Student: The target is the antitoxin HigA from Lentisphaerota, or possibly one domain of it. What is its site like?

Tutor: It spans several helices and loops, mixing hydrophobic patches with many acidic side chains. All structures and outcomes here are computed, and none is measured.

Student: The target sequence is MEIRTIKNDEEMRIMSERINAFLTAHADELDNLKPEDAEELELMSLVLGAYEDKRFHFPEPDPIDFIKFMMEQKRLKVKDIAPCFGTASRAYEVLNRKRNLTLAMIKKLHVALGCPADALIEA

The starting minibinder, our first baseline, is DEEEEEIEEAELKLKSFKRKLILLKVKIKRGGTDDEELREKVDSLLETLDSINAEEFAKFYKDSGKYEAYHVQIKELIKEFIEIKKEKQ

Predicted structure:
Amino acid sequence: MEIRTIKNDEEMRIMSERINAFLTAHADELDNLKPEDAEELELMSLVLGAYEDKRFHFPEPDPIDFIKFMMEQKRLKVKDIAPCFGTASRAYEVLNRKRNLTLAMIKKLHVALGCPADALIEA
Amino acid sequence: DEEEEEIEEAELKLKSFKRKLILLKVKIKRGGTDDEELREKVDSLLETLDSINAEEFAKFYKDSGKYEAYHVQIKELIKEFIEIKKEKQ
């Protein structure tokens, strides 16, 4: 079956189902796919992903929302990340948008949260 | 029906995120760079996304910035894989 660029939502849905069928058919061997099967999966995913990235339009998250998201995901409380801000009071001020993130804070949050600094700079 | 279309779109987005993680998982194992820590991060995120109902995703996650946040996490894992692969070359 040929793999072509995707131009509309119907083609997107068809390829999405094609990939799902592929994964189901190869469920037992995903750890050890033949080179040609791995390449087919990659190519299908590439063309579908290119369309989806434009179609769904994922702008960068707000830095404060992203910090809160990472804290929630890692089950961290303000006290756990307070050293990144200097004090707990300073951390609450930043999370409540009363104080701007500084570069020093971003560097520490990058390490503490394991998140890209790029996501935090836009503030 | 608008609600049904929103749920379908959320389902497609959720499938998109899961597919990117599955592809990354395949690449990690095939690349000879089987980093256990990276593999566990990928599996953990995939498990989290598997627990999310498409209707819930459409109604709560769209407006909270969580779509974007999950996408950032996926991109960061892909970037981490690329860096590990470069170190092994």

What happens with binder mutations L to E at position 23, E to L at 76 and K to H at 79?

Tutor: The original residues touch target L41, P116 and D118, respectively. The variant is predicted to bind far more weakly. It has no reliable pose, so the cause is unclear.

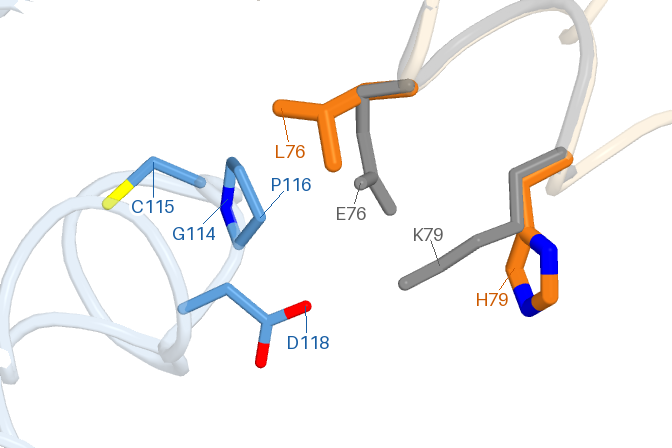
E to L at 76 and K to H at 79, overlaid on the earlier pose near target P116 and D118, with old side chains gray, new ones orange and target residues blue. Dashes in these pictures mark polar contacts in a single prediction; some don't hold up in repeat predictions, and the text doesn't count them.

Student: And F to Y at position 17 with Y to K at 70?

Tutor: These rings rest on target F58 and F69, respectively. Predicted binding is much weaker, with no dependable pose. Losing aromatic packing may contribute.

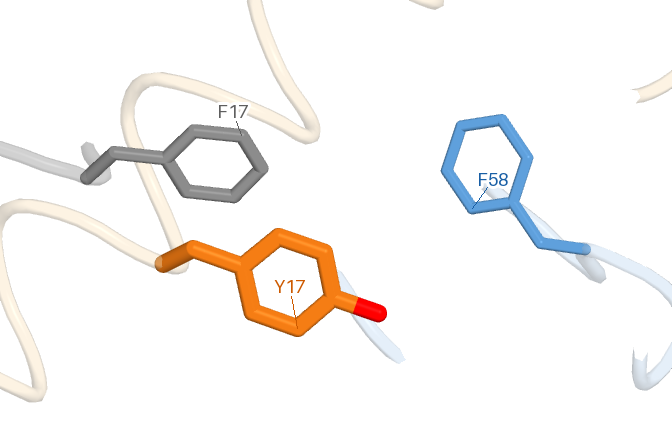
F to Y at 17, beside target F58.

Student: What about R to F at position 19, K to G at 66 and V to D at 72?

Tutor: The arginine pairs with target E52, the lysine with target E72, and the valine packs against target P61, F66 and P116. This variant is predicted to bind far more weakly. No convincing pose emerges, perhaps because both salt bridges become impossible.

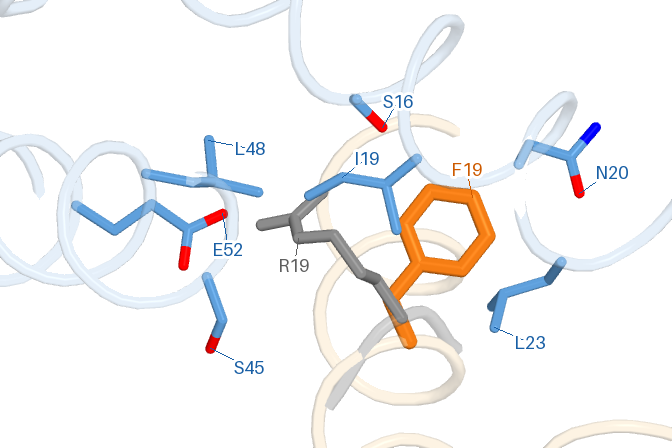
R to F at 19, near target I19, L48 and E52.

Student: Suppose we take V to L at position 26, K to E at 29 and Y to R at 67?

Tutor: The valine grazes target L30, L33 and L41, the lysine pairs with target D31, and the tyrosine meets target F58. Much weaker binding is predicted. The pose is uncertain, though an acid facing target D31 could be repelled.

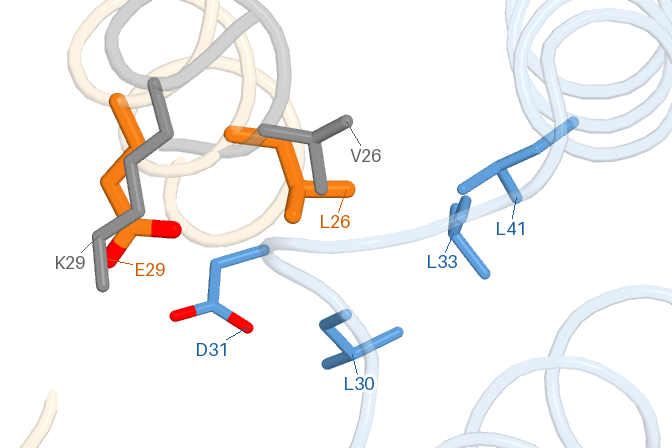
V to L at 26 and K to E at 29, near target L30, D31 and L33.

Student: How about K to L at position 13, F to V at 17 and H to F at 71?

Tutor: All touch target F58, and the lysine also touches target F56. The variant is predicted to bind more weakly. Positions 13 and 71 keep their partners, but valine loses contact, probably for lack of reach.

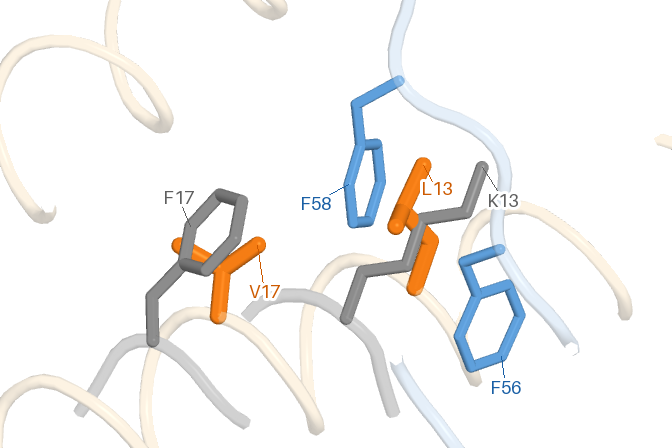
K to L at 13 and F to V at 17, beside target F56 and F58.

Student: And A to P at position 69, Y to F at 70 and E to M at 76?

Tutor: The alanine touches target F66 and F69, the tyrosine target F69, and the glutamate target P116. Predicted binding is about the same, so the baseline stays. Methionine adds target F66, M70 and C115, perhaps offsetting packing lost at positions 69 and 70.

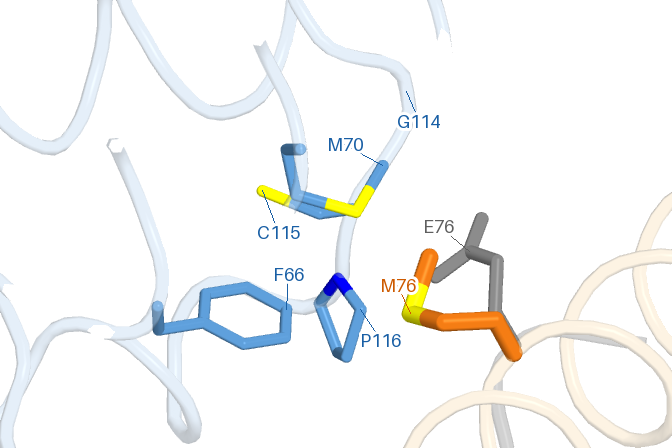
E to M at 76 near target F66, M70 and P116, with the old binder overlaid on the new pose.

Student: What of E to R at position 9, K to R at 20 and E to L at 76?

Tutor: The originals pair with target R55, pair with target D53, and touch target P116, respectively. This one is predicted to bind more weakly. Positions 20 and 76 gain partners, but position 9 disengages, plausibly repelled by target R55.

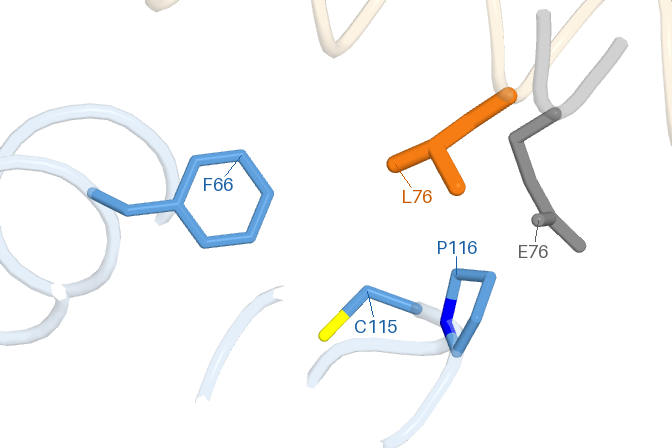
E to L at 76, near target F66 and P116.

Student: And E to Q at position 9, V to Q at 26 and K to R at 66?

Tutor: The glutamate and lysine bridge to target R55 and E72, while the valine skims target leucines. The prediction is far weaker binding, without a trustworthy pose. Neutralizing position 9 may contribute.

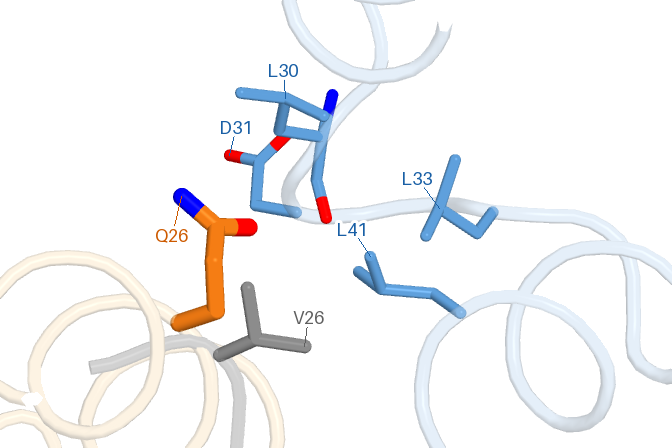
V to Q at 26, near target L30, L33 and L41.

Student: What about K to I at position 13 with E to S at 68?

Tutor: The lysine lies against target F56 and F58, the glutamate against target P59 and P61. The variant is predicted to bind more tightly and becomes the baseline. Isoleucine keeps both rings, and serine hydrogen-bonds to the backbone of target P59. Either could help, as could shedding an acid near an acidic surface.

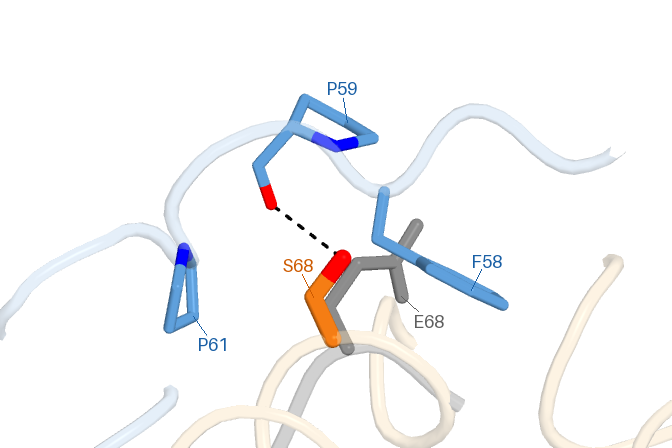
E to S at 68, beside target F58, P59 and P61.

Student: Then F to Y at position 17, K to A at 20, L to M at 23 and V to I at 72?

Tutor: In order, the originals contact target F58, D53, L41 with E42, and the patch around P61. Binding is predicted to be much weaker. Alanine gives up the salt bridge, a possible cause, while the other replacements keep their partners.

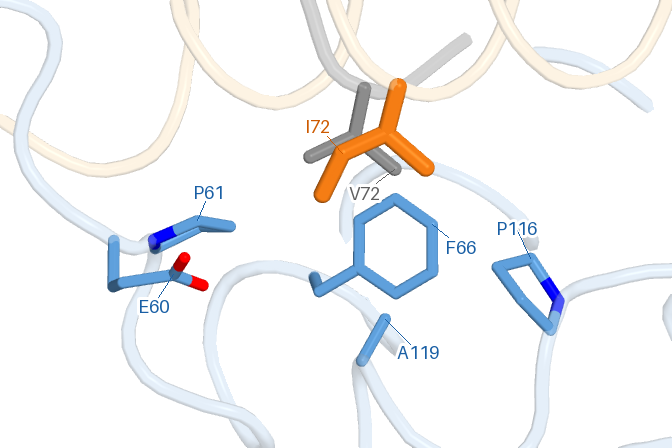
V to I at 72, near target P61, F66 and P116.

Student: And I to L at position 22, A to D at 69 and E to D at 76?

Tutor: These touch target L23, F66 with F69, and P116, respectively. Weaker binding is predicted. Leucine only brushes its partner, and aspartate 69 puts charge against aromatic rings, which is probably costly.

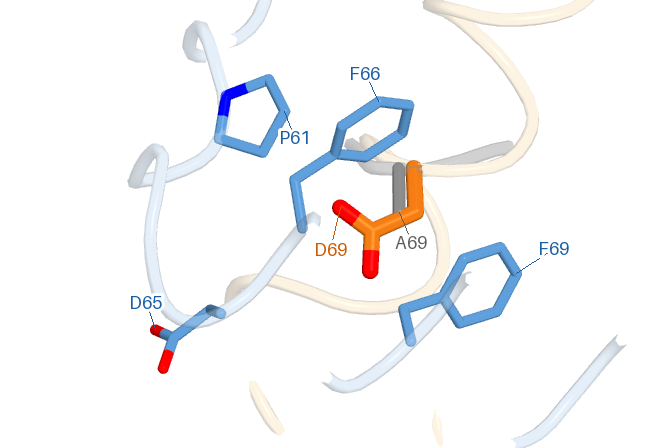
A to D at 69, near target D65, F66 and F69.

Student: How about I to W at position 13, R to Y at 30 and S to E at 68?

Tutor: The isoleucine meets target F56 and F58, the arginine target A38, and the serine the backbone of target P59. This variant is predicted to bind far more weakly. Tryptophan keeps both rings and tyrosine engages target L33, but the serine's hydrogen bond and the salt bridge from binder E9 disappear, which may explain it.

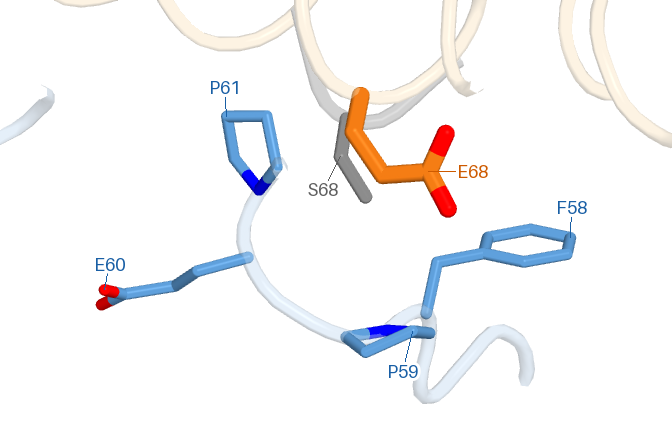
S to E at 68, near target P59, E60 and P61.

Student: What happens with L to Y at position 12, A to L at 69 and V to K at 72?

Tutor: The leucine touches target R13 and F56, the alanine target F66 and F69, and the valine target P61, F66 and P116. Tighter binding is predicted, and all three join the baseline. Tyrosine hydrogen-bonds to target E52, leucine extends to target P61 and D65, and lysine pairs with target E60. Fuller packing and matched charge probably help, though no mutation is isolated.

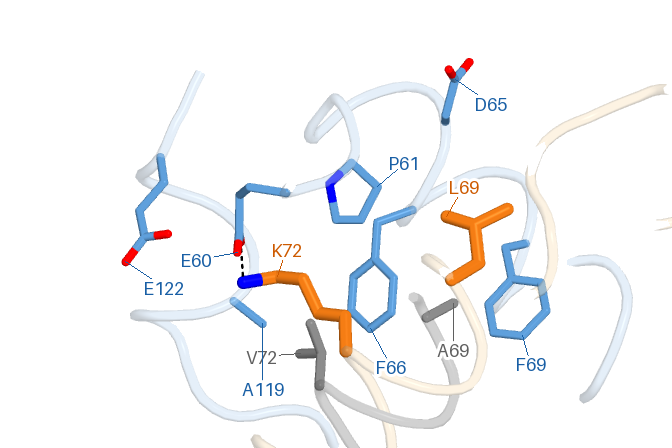
V to K at 72 and A to L at 69, near target E60, P61, F66 and F69.

Student: And F to E at position 17, R to H at 19, S to M at 68 and L to W at 69?

Tutor: In order, the originals engage target F58, E52, the P59 backbone, and the patch around F66. The variant is predicted to bind much more weakly. Glutamate loses contact, histidine loses the salt bridge, methionine loses the hydrogen bond, and tryptophan covers less of the patch. Each could contribute.

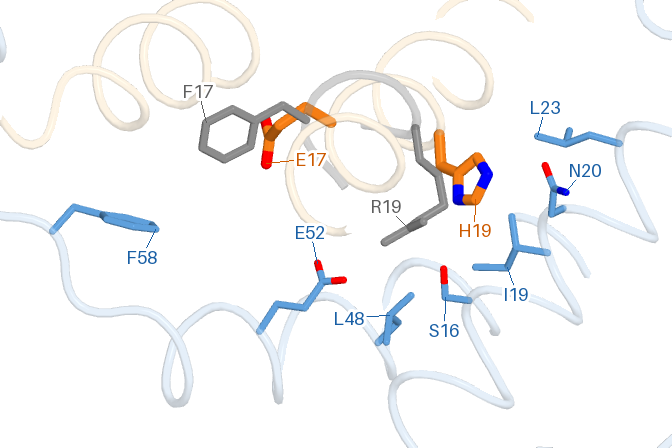
R to H at 19 and F to E at 17, near target I19, E52 and F58.

Student: What about E to K at position 2, Y to Q at 67, H to Y at 71 and K to E at 75?

Tutor: Position 2 has no lasting contact, 67 and 71 touch target F58, and 75 pairs with target E60. This variant is predicted to bind more tightly and becomes the baseline. Glutamine and tyrosine keep target F58, while positions 2 and 75 make no stable contact. The contacts do not explain the gain.

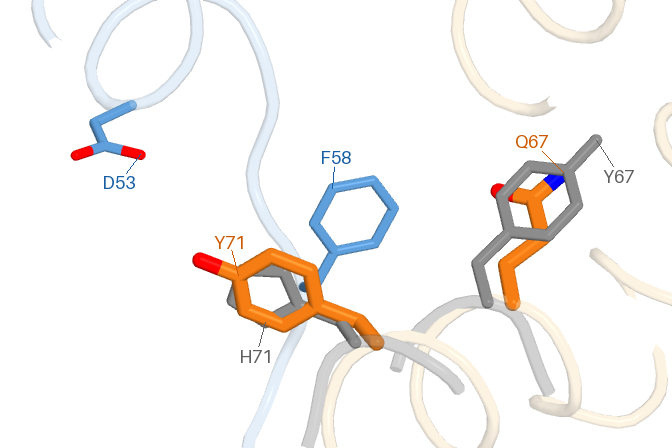
H to Y at 71 and Y to Q at 67, near target D53 and F58.

Student: And L to Q at position 45 with Y to S at 70?

Tutor: The leucine grazes target Q73, while the tyrosine hydrogen-bonds to it and packs against target F69. Predicted binding is far weaker. The pose shifts, glutamine disengages, serine meets target E60, and binder I13 and F17 leave target F58. The tyrosine may help position the binder.

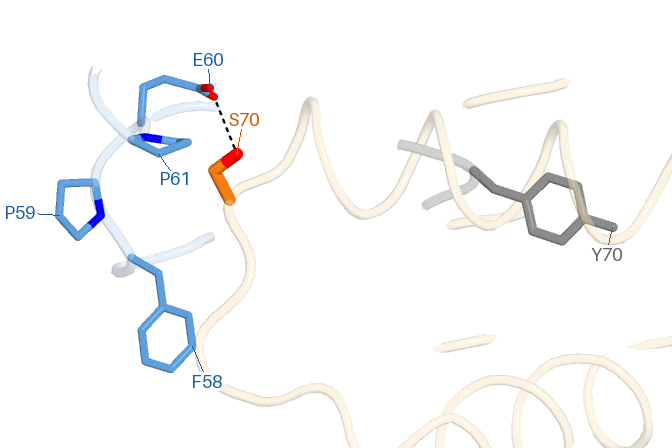
Y to S at 70 near target E60 and P61, with the old binder overlaid on the new pose.

Student: What about K to Q at position 15 with N to T at 53?

Tutor: The lysine just brushes target E17, and the asparagine has no lasting contact. Predicted binding is essentially unchanged, so the baseline stays. Neither replacement engages the target, suggesting both positions are peripheral.

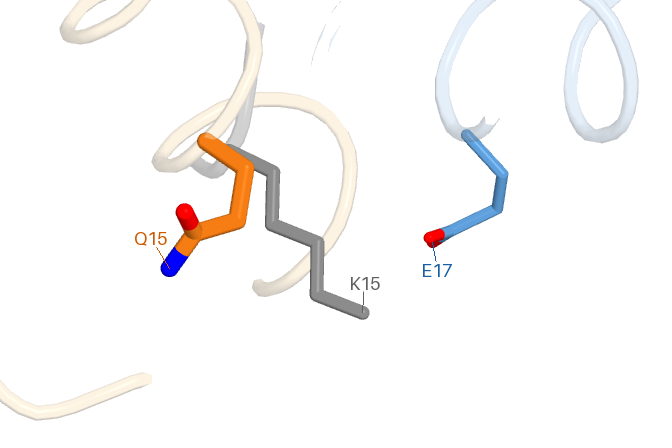
K to Q at 15, near target E17.

Student: Which design is best overall?

Tutor: The last baseline, predicted to bind far more tightly than the start, with a confidently modelled interface. Its sequence is DKEEEEIEEAEYILKSFKRKLILLKVKIKRGGTDDEELREKVDSLLETLDSINAEEFAKFYKDSGKQSLYYKQIEELIKEFIEIKKEKQ

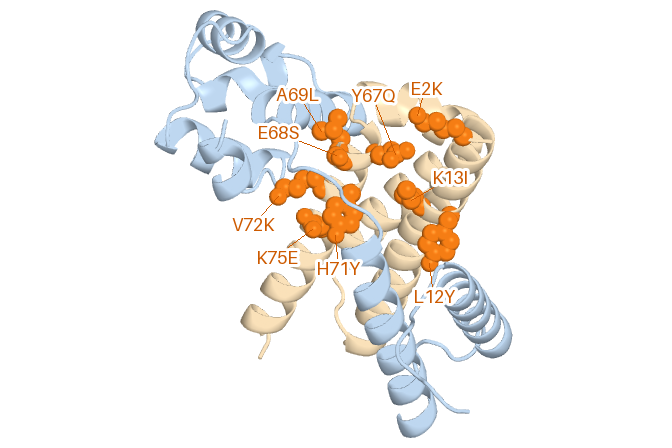
The final complex, with target pale blue, binder pale orange and side chains that differ from the start as orange spheres.

Student: So what does this target want?

Tutor: Mutations came in groups, so individual preferences are inferences. On the binder's first helix, the predictions favor an acid at 9 for target R55, tyrosine at 12 and arginine at 19 for target E52, and isoleucine at 13 and phenylalanine at 17 around target F56 and F58.

On its fourth helix, they favor a small polar residue at 68, leucine at 69 against target F66 and F69, tyrosine at 70 for target F69 and Q73, a ring at 71 for target F58, and lysine at 72 for target E60.

They disfavor replacing binder E9, F17 or R19, putting acids at 69 or 72, and using tryptophan at 13 or 69. Overall, they favor well-fitted packing on the target's phenylalanines, bordered by complementary charges.